The target is a nucleotidyltransferase domain-containing protein from Streptomyces, possibly just one domain of it. Its binding site combines β-strands with neighbouring helices, and the binder is a nanobody (VHH).

Target sequence: MMDMRSLITLLRETASSEFLDSFWVVYLFGSARGGLRADSDVDLILVYGCGREEMARRFRLNACRRAWDAYGVQLDITLLNKEEEEDVGFVARERAVLILGSSESLTR

Starting nanobody: EVQLVESGGRLVRTGGSLRLSCAASGLTFSIYEMSWFRQAPGKEREVVAWIFASGRPTWHADFVKGRFTISRDNAKNTVYLQMNSLKPEDTAVYYCARQGGAGPYGASHWGQGTQVTVSS

Here is the predicted structure of the unmutated complex.
């Protein structure tokens, strides 16, 4: 059984391994905003720095594999770089909730 | 409901060209990475190319590099595969996929496939 704390820990470990000191932020949207359920997908958005597309793809692969292997949870991760997100405004449109990010993404 | 529908597969001679299309509906197409895979009889499905949401970057497998080009038109909710200099070993069912899920090969949704046959 996975809770939000376990999900955040898994995502942070995966992102730290893939992005090191680069910018990244993860948002939660969809039905999981009302609580995690073992029998439904968890919808996430990764926003990452431009030029880090290979790191983003590895993050998605590893996070999805780890969530399934450890908890039987299916993640669905949308990858958008900062420019793409600025153009589309998907985070705001879906009222996605920020759940974690790199130290750089959280600095004012 | 998400639907992906491939088209354009047919019989062509070695050295010929084809353009495959994949029309998407039921999703916000412009935010998703899309990919083409292929599967020959008795073989495992293999990635051919992928393309990120805005159309860049793209990637192509070494066995098709220089011959195939993935592209997309977000206004038409369509992803394409331009296939040039076709060889008999390119014979396969070609599938488009929406990436990002936990399903096989990282795809959440697949099309039904379109048959490409390259004759000598």
């Amino acid at each position: 059984m996975m809770d939000m704390r376990s999900l955040i820990t898994l995502l942070r470990e995966t992102a730290s391994s893939e992005f090191l000191d680069s910018f990244w932020v993860v948002y939660l949207f969809g039905s999981a905003r009302g609580g995690l359920r073992a029998d439904s997908d968890v919808d996430l958005i990764l926003v990452y720095g431009c030029g880090r597309e290979e790191m983003a793809r590895r993050f998605r692969l590893n996070a999805c594999r780890r969530a399934w292997d450890a908890y039987g949870v299916q993640l669905d991760i949308t990858l958008l770089n900062k420019e793409e997100e600025e153009d589309v405004g998907f985070v705001a449109r879906e009222r996605a909730v920020l759940i974690l990010g790199s130290s750089e993404s959280l600095t004012r | 409901e998400v639907q992906l529908v491939e088209s354009g597969g047919r019989l062509v001679r070695t050295g010929g060209s084809l353009r495959l299309s994949c029309a998407a509906s039921g999703l916000t197409f412009s935010i998703y990475e899309m990919s083409w895979f292929r599967q020959a009889p008795g073989k495992e499905r293999e990635v051919v190319a992928w393309i990120f949401a805005s159309g860049r970057p793209t990637w192509h497998a070494d066995f098709v590099k220089g011959r195939f080009t993935i592209s997309r038109d977000n206004a038409k909710n369509t992803v394409y595969l331009q296939m040039n200099s076709l060889k008999p070993e390119d014979t396969a069912v070609y599938y488009c996929a929406r990436q990002g899920g936990a399903g096989p090969y990282g795809a959440s949704h697949w099309g039904q496939g379109t048959q490409v046959t390259v004759s000598s």

Numbering is sequential along each chain and follows no antibody scheme. All structures and outcomes here are computed predictions, with no experimental confirmation.

In the starting design, binder I31 lies against target T78, L80, V88 and F90, while binder W50 and F52 both rest on target R57. Salt bridges join binder E33 to target R57 and R60, and binder R98 to target D76. Each candidate is compared with the reference, the best design so far, which is initially the starting nanobody. Mutations always refer to the binder.

The first candidate is F52K+R98Y. In CDR2, F52 contacts target E53, R57 and L79, and in CDR3, R98 pairs with target D76. The combination is predicted to be harmless but no better, so the reference stays. The nanobody adopts a different pose, with K52 bridging to target E84, touching L80 and hydrogen-bonding to the L79 backbone. These contacts may offset Y98's lack of a stable partner.

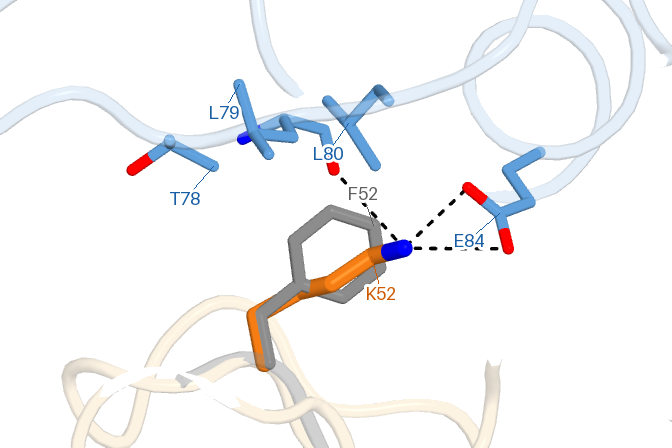
F52K near target T78, L79, L80 and E84, with the old binder laid onto the new pose (old side chain gray, new orange, target blue). Each close-up shows one of several predicted models, with close polar atoms joined by dashes; a bond that most other predictions lack is treated as absent in the text.

Y32H+Y105G changes two tyrosines: Y32 in CDR1 grazes target T78, and Y105 in CDR3 has no lasting target contact. The result is a predicted gain, and this candidate becomes the reference. H32 still only grazes T78, G105 finds no partner, and binder A102 leaves target Q74. The contacts do not explain the improvement.

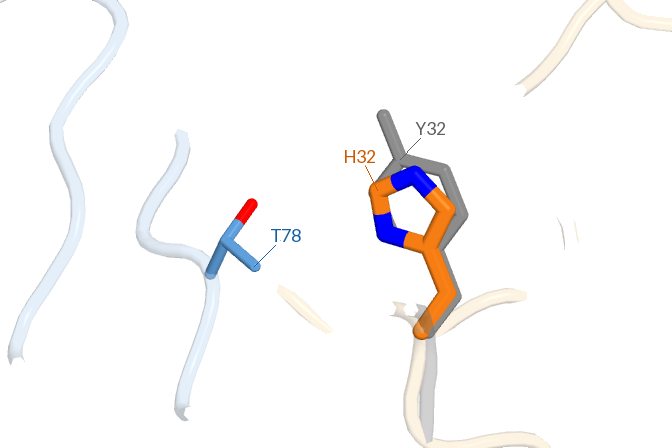
Y32H beside target T78.

W50D replaces the CDR2 tryptophan that rests on target R57. The predicted loss is large, and the nanobody can no longer be placed reliably. Although aspartate complements arginine in charge, this spot probably needs the broad ring surface against which an arginine can lie.

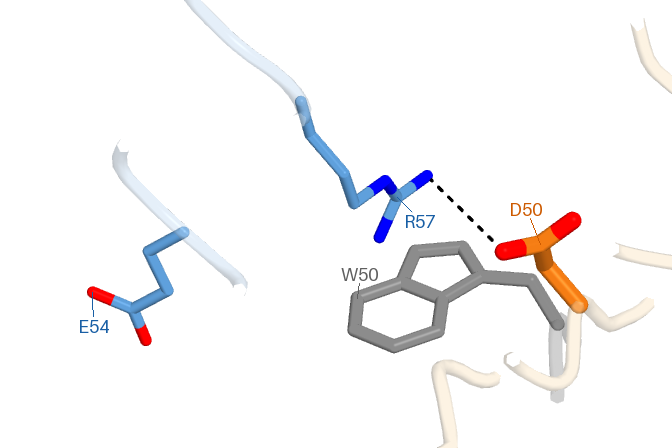
W50D with target E54 and R57.

In P57N+G101L, the CDR2 proline sits against target E53, and the CDR3 glycine skims target C64 and L75. The pair is predicted to be harmful. This is despite new contacts: N57 hydrogen-bonds to target E53, L101 meets target D76, and binder F52 reaches target Y48. Replacing proline and glycine may carry a cost in loop shape.

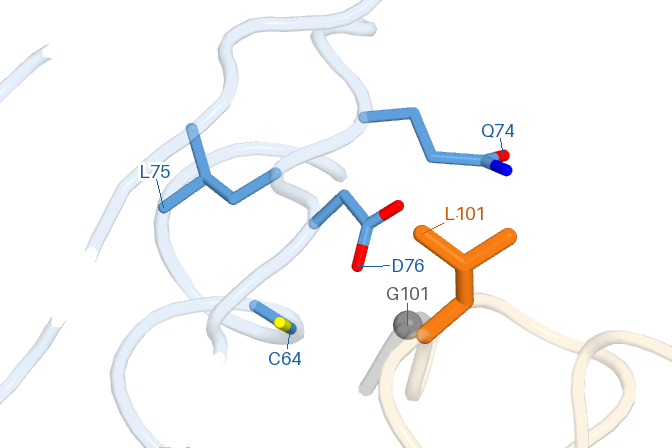
G101L with target C64, Q74, L75 and D76.

H32F+Q99Y alters two lightly engaged residues, H32 near target T78 and Q99 near target R57 and R60. A large predicted loss follows, with no dependable binding mode. The rings may crowd the interface or the binder's loops, though the earlier tyrosine shows that position 32 can hold one.

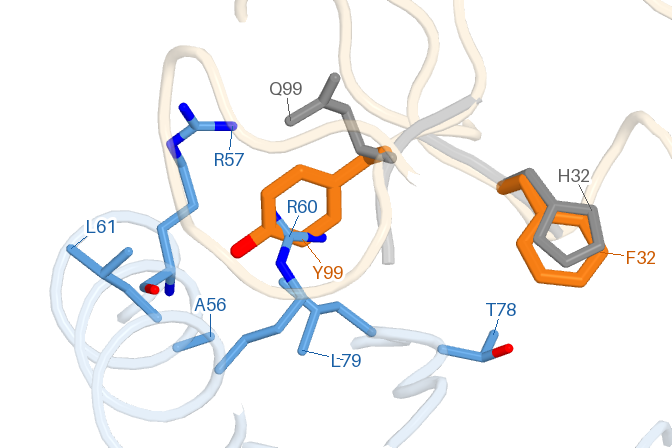
Q99Y and H32F laid onto the earlier design's pose, with target R57, R60 and T78.

H32Y+W50D restores the tyrosine beside target T78 and replaces the tryptophan on target R57. It is predicted to be very harmful, leaving the complex poorly defined. W50D did the same alone, so little can be inferred about H32Y.

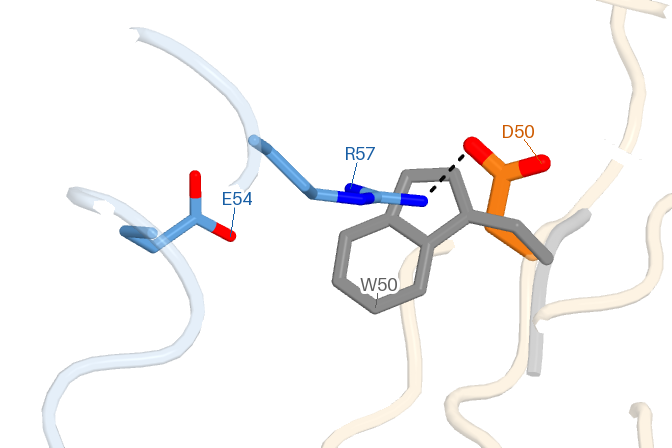
W50D near target E54 and R57.

Q99W+G101M enlarges two CDR3 residues. Q99 brushes target R57 and R60, and G101 brushes target C64 and L75. The predicted loss is severe, and no clear pose emerges. Both positions flank binder G100, whose backbone bonds to target I77, so added bulk may obstruct that close approach.

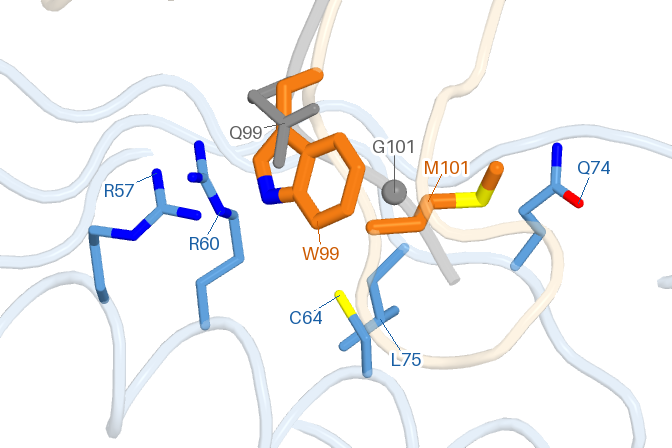
Q99W and G101M with target R57, R60, C64, Q74 and L75.

T28D+F52M changes a CDR1 threonine at the fringe of target F90 and R93, along with the phenylalanine on target E53, R57 and L79. This candidate is predicted to be very harmful. Its placement is uncertain, perhaps because flexible methionine substitutes poorly for a flat ring, although D28 may contribute.

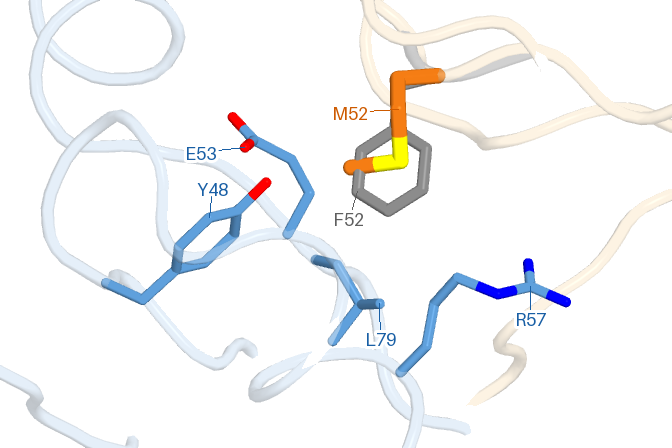
F52M laid onto the earlier design's pose, with target Y48, E53, R57 and L79.

S54H+S108R replaces two serines. S54 in CDR2 lies against target E84 and hydrogen-bonds to it through backbone and side chain, while S108 in CDR3 just reaches target D76. The predicted effect is neutral, and the reference is unchanged. H54 keeps a hydrogen bond to E84 but loses the backbone one. R108 forms a salt bridge with target D41, contacts Q74 and D76, and bonds to the L75 backbone. Binder G101 and A102 also engage target R60 and L61, respectively. Extra contacts need not make a better design.

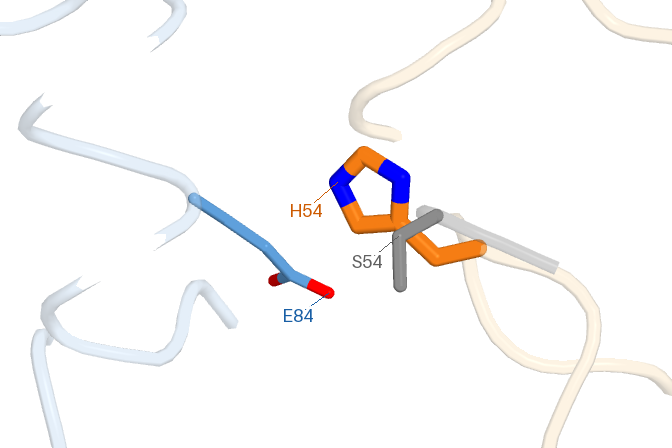
S54H beside target E84.

S30D puts an acid in place of a CDR1 serine that lightly touches target V88. The outcome is a predicted loss. D30 only skims target V88 and R93 and forms no salt bridge, so it may leave an uncompensated charge beside a hydrophobic patch.

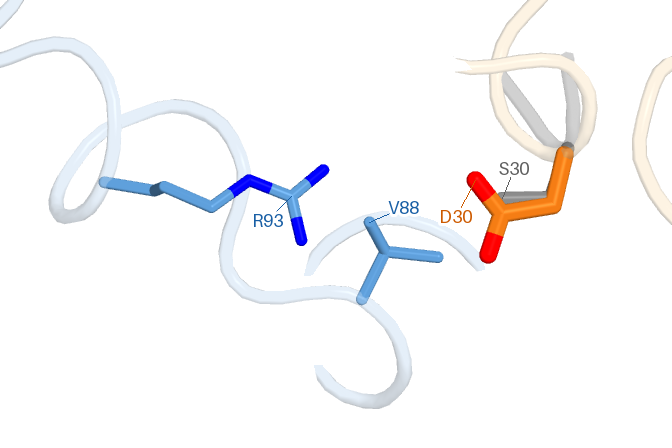
S30D with target V88 and R93.

H32E replaces the histidine in marginal contact with target T78. It brings a large predicted loss and no trustworthy pose. So slight a contact cannot readily explain this; glutamate may disturb the binder's loops or be repelled by the site's acidic residues.

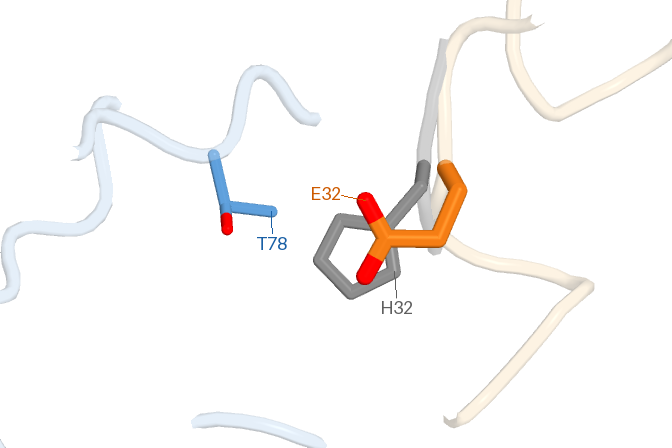
H32E beside target T78.

P57T+S108H changes the proline on target E53 and the serine at the edge of target D76. The predicted gain is large, and both mutations enter the reference. T57 stays on target E53, while H108 lies against target D76 and hydrogen-bonds to D41. Binder F52 also reaches target Y48. Better anchoring of CDR3 is plausible, but R108 reached D41 too without a net gain, and neither mutation is tested alone.

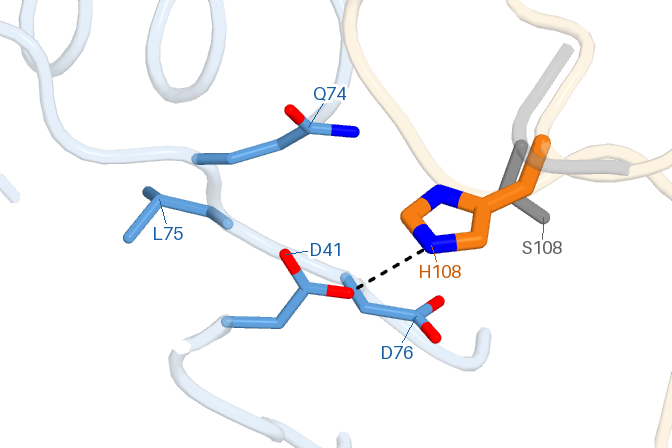
S108H with target D41, Q74, L75 and D76.

In I31F+F52L, the isoleucine contacts target T78, V88 and F90, and the phenylalanine contacts target Y48, E53, R57 and L79. The combination is predicted to be very harmful, and the binding mode is unresolved. Both positions remain hydrophobic, which suggests that shape matters: F31 may be too large, or L52 may cover too little.

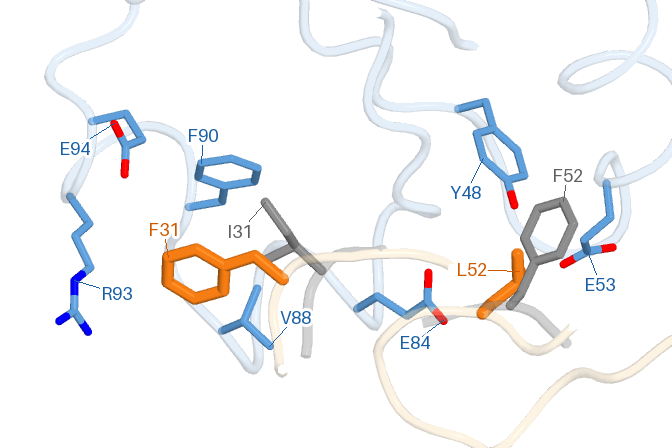
I31F and F52L with target Y48, E53, V88 and F90.

I31N+W50L makes the residue on target T78, V88 and F90 polar and shrinks the one on target R57. The predicted loss is large, with no convincing placement. Asparagine probably suits the mostly nonpolar patch poorly, and leucine lacks tryptophan's flat face. Either could be responsible.

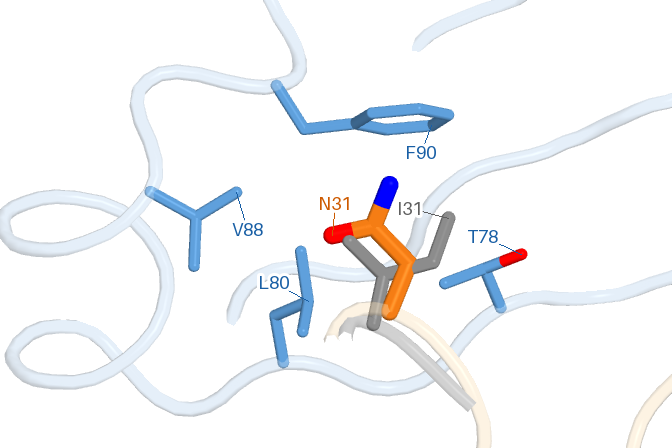
I31N laid onto the earlier design's pose, with target T78, L80, V88 and F90.

A53H+G100D enlarges a CDR2 alanine that grazes target L80 and E84, and the glycine that shares a backbone hydrogen bond with target I77. It is predicted to be very harmful and yields no reliable complex. Space may be tight at either position, and D100 would bring a negative charge near target D76.

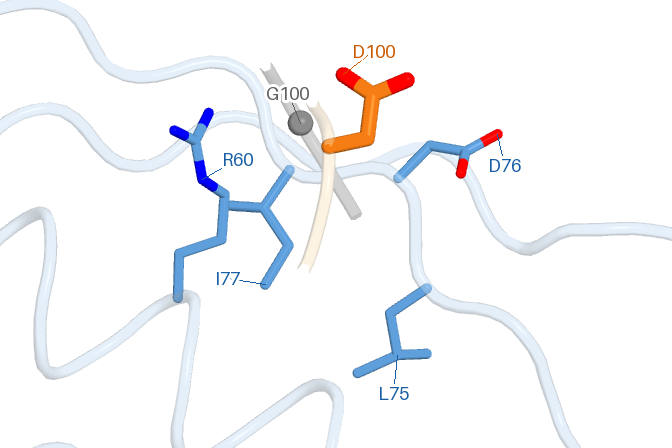
G100D with target R60, L75, D76 and I77.

I31V trims one carbon from the side chain on target T78, V88 and F90. The mutation is predicted to be helpful and joins the reference. V31 keeps those contacts and also meets target L80. A smaller side chain that remains branched and hydrophobic probably settles more easily into this patch.

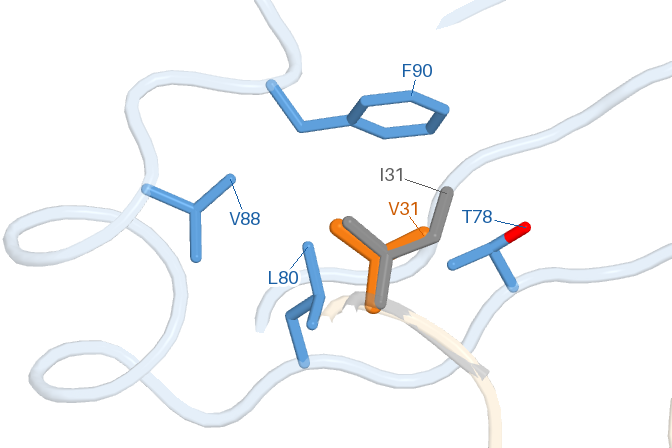
I31V with target T78, L80, V88 and F90.

R98H+A102R changes the arginine paired with target D76 and a CDR3 alanine now resting on target C64. A large predicted loss results. R102 bridges to target D41 and hydrogen-bonds to Q74, but H98 has no stable partner. Binder G100 loses its bond to target I77, and binder H108 leaves target D41 and D76. The new contacts apparently cannot replace CDR3's hold on the strand.

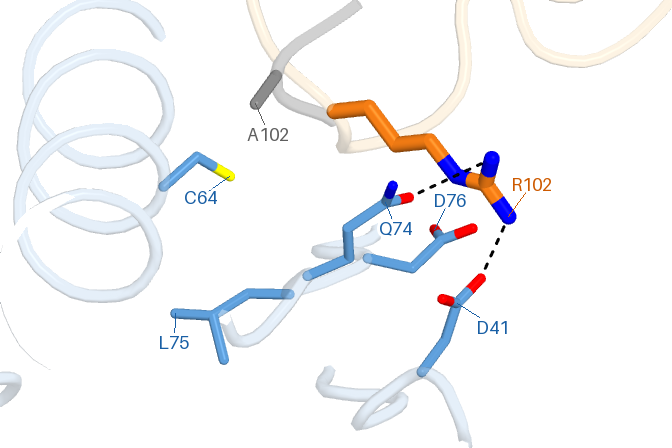
A102R with target D41, C64, Q74, L75 and D76.

T57R places a positive charge where threonine lies against target E53. It is predicted to be harmful. The new arginine keeps that contact and forms a salt bridge with E53, but binder F52 loses target L79. A probably exposed ion pair may be worth less than the packing it disturbs.

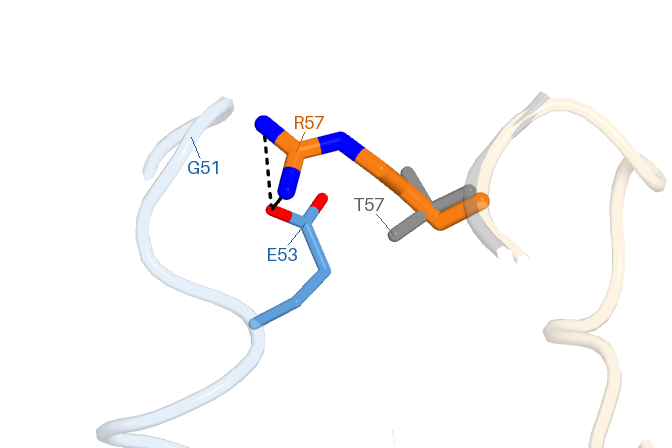
T57R with target G51 and E53.

T28Y+F52H replaces the threonine now against target F90 and the phenylalanine on target Y48, E53, R57 and L79. The predicted loss is large, and the nanobody's position is uncertain. Histidine may be too small and polar for this spot, or tyrosine may crowd target F90.

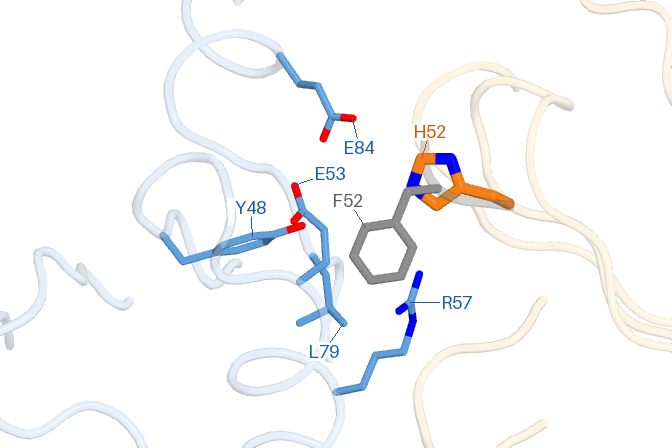
F52H with target Y48, E53, R57, L79 and E84.

The best design overall carries I31V+Y32H+P57T+Y105G+S108H. It is a large predicted gain over the start, and its interface is modelled with confidence.

Final nanobody: EVQLVESGGRLVRTGGSLRLSCAASGLTFSVHEMSWFRQAPGKEREVVAWIFASGRTTWHADFVKGRFTISRDNAKNTVYLQMNSLKPEDTAVYYCARQGGAGPGGAHHWGQGTQVTVSS

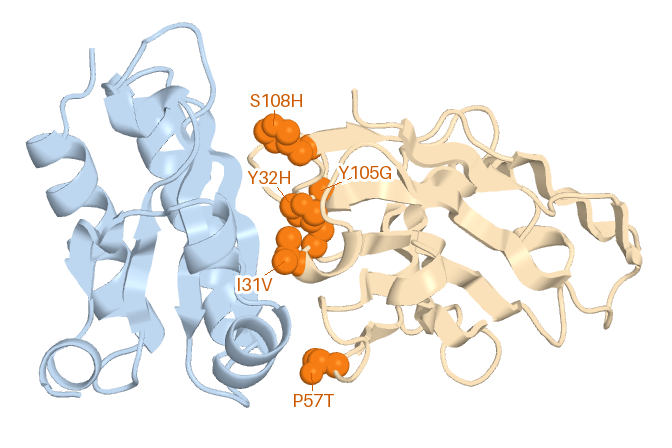
The final complex, with the target pale blue, the binder pale orange and side chains that differ from the start as orange spheres.

For this target, the predictions favor a compact hydrophobic residue at binder position 31, valine over isoleucine, against target T78, L80, V88 and F90. They favor binder W50 and F52 as aromatic surfaces around target R57, with binder E33 pairing with target R57 and R60. The evidence is direct for W50, whereas F52 changes only alongside other mutations and E33 is never varied. Nearby, binder S54 hydrogen-bonds to target E84, and binder R56 pairs with target E83.

Along the target strand, the favored CDR3 keeps R98 on target D76 and G100 bonded to the target I77 backbone. Binder H108, which reaches target D41 and D76, is favored together with a small threonine at binder position 57. Binder H32 and G105 are likewise supported only as a pair.

The predictions argue against acids at binder positions 30, 32 and 50, and arginine at binder position 57. Less directly, they also argue against bulky residues at binder positions 99 to 101. A new salt bridge is not expected to improve binding when it costs existing packing or the backbone hydrogen bond to the strand.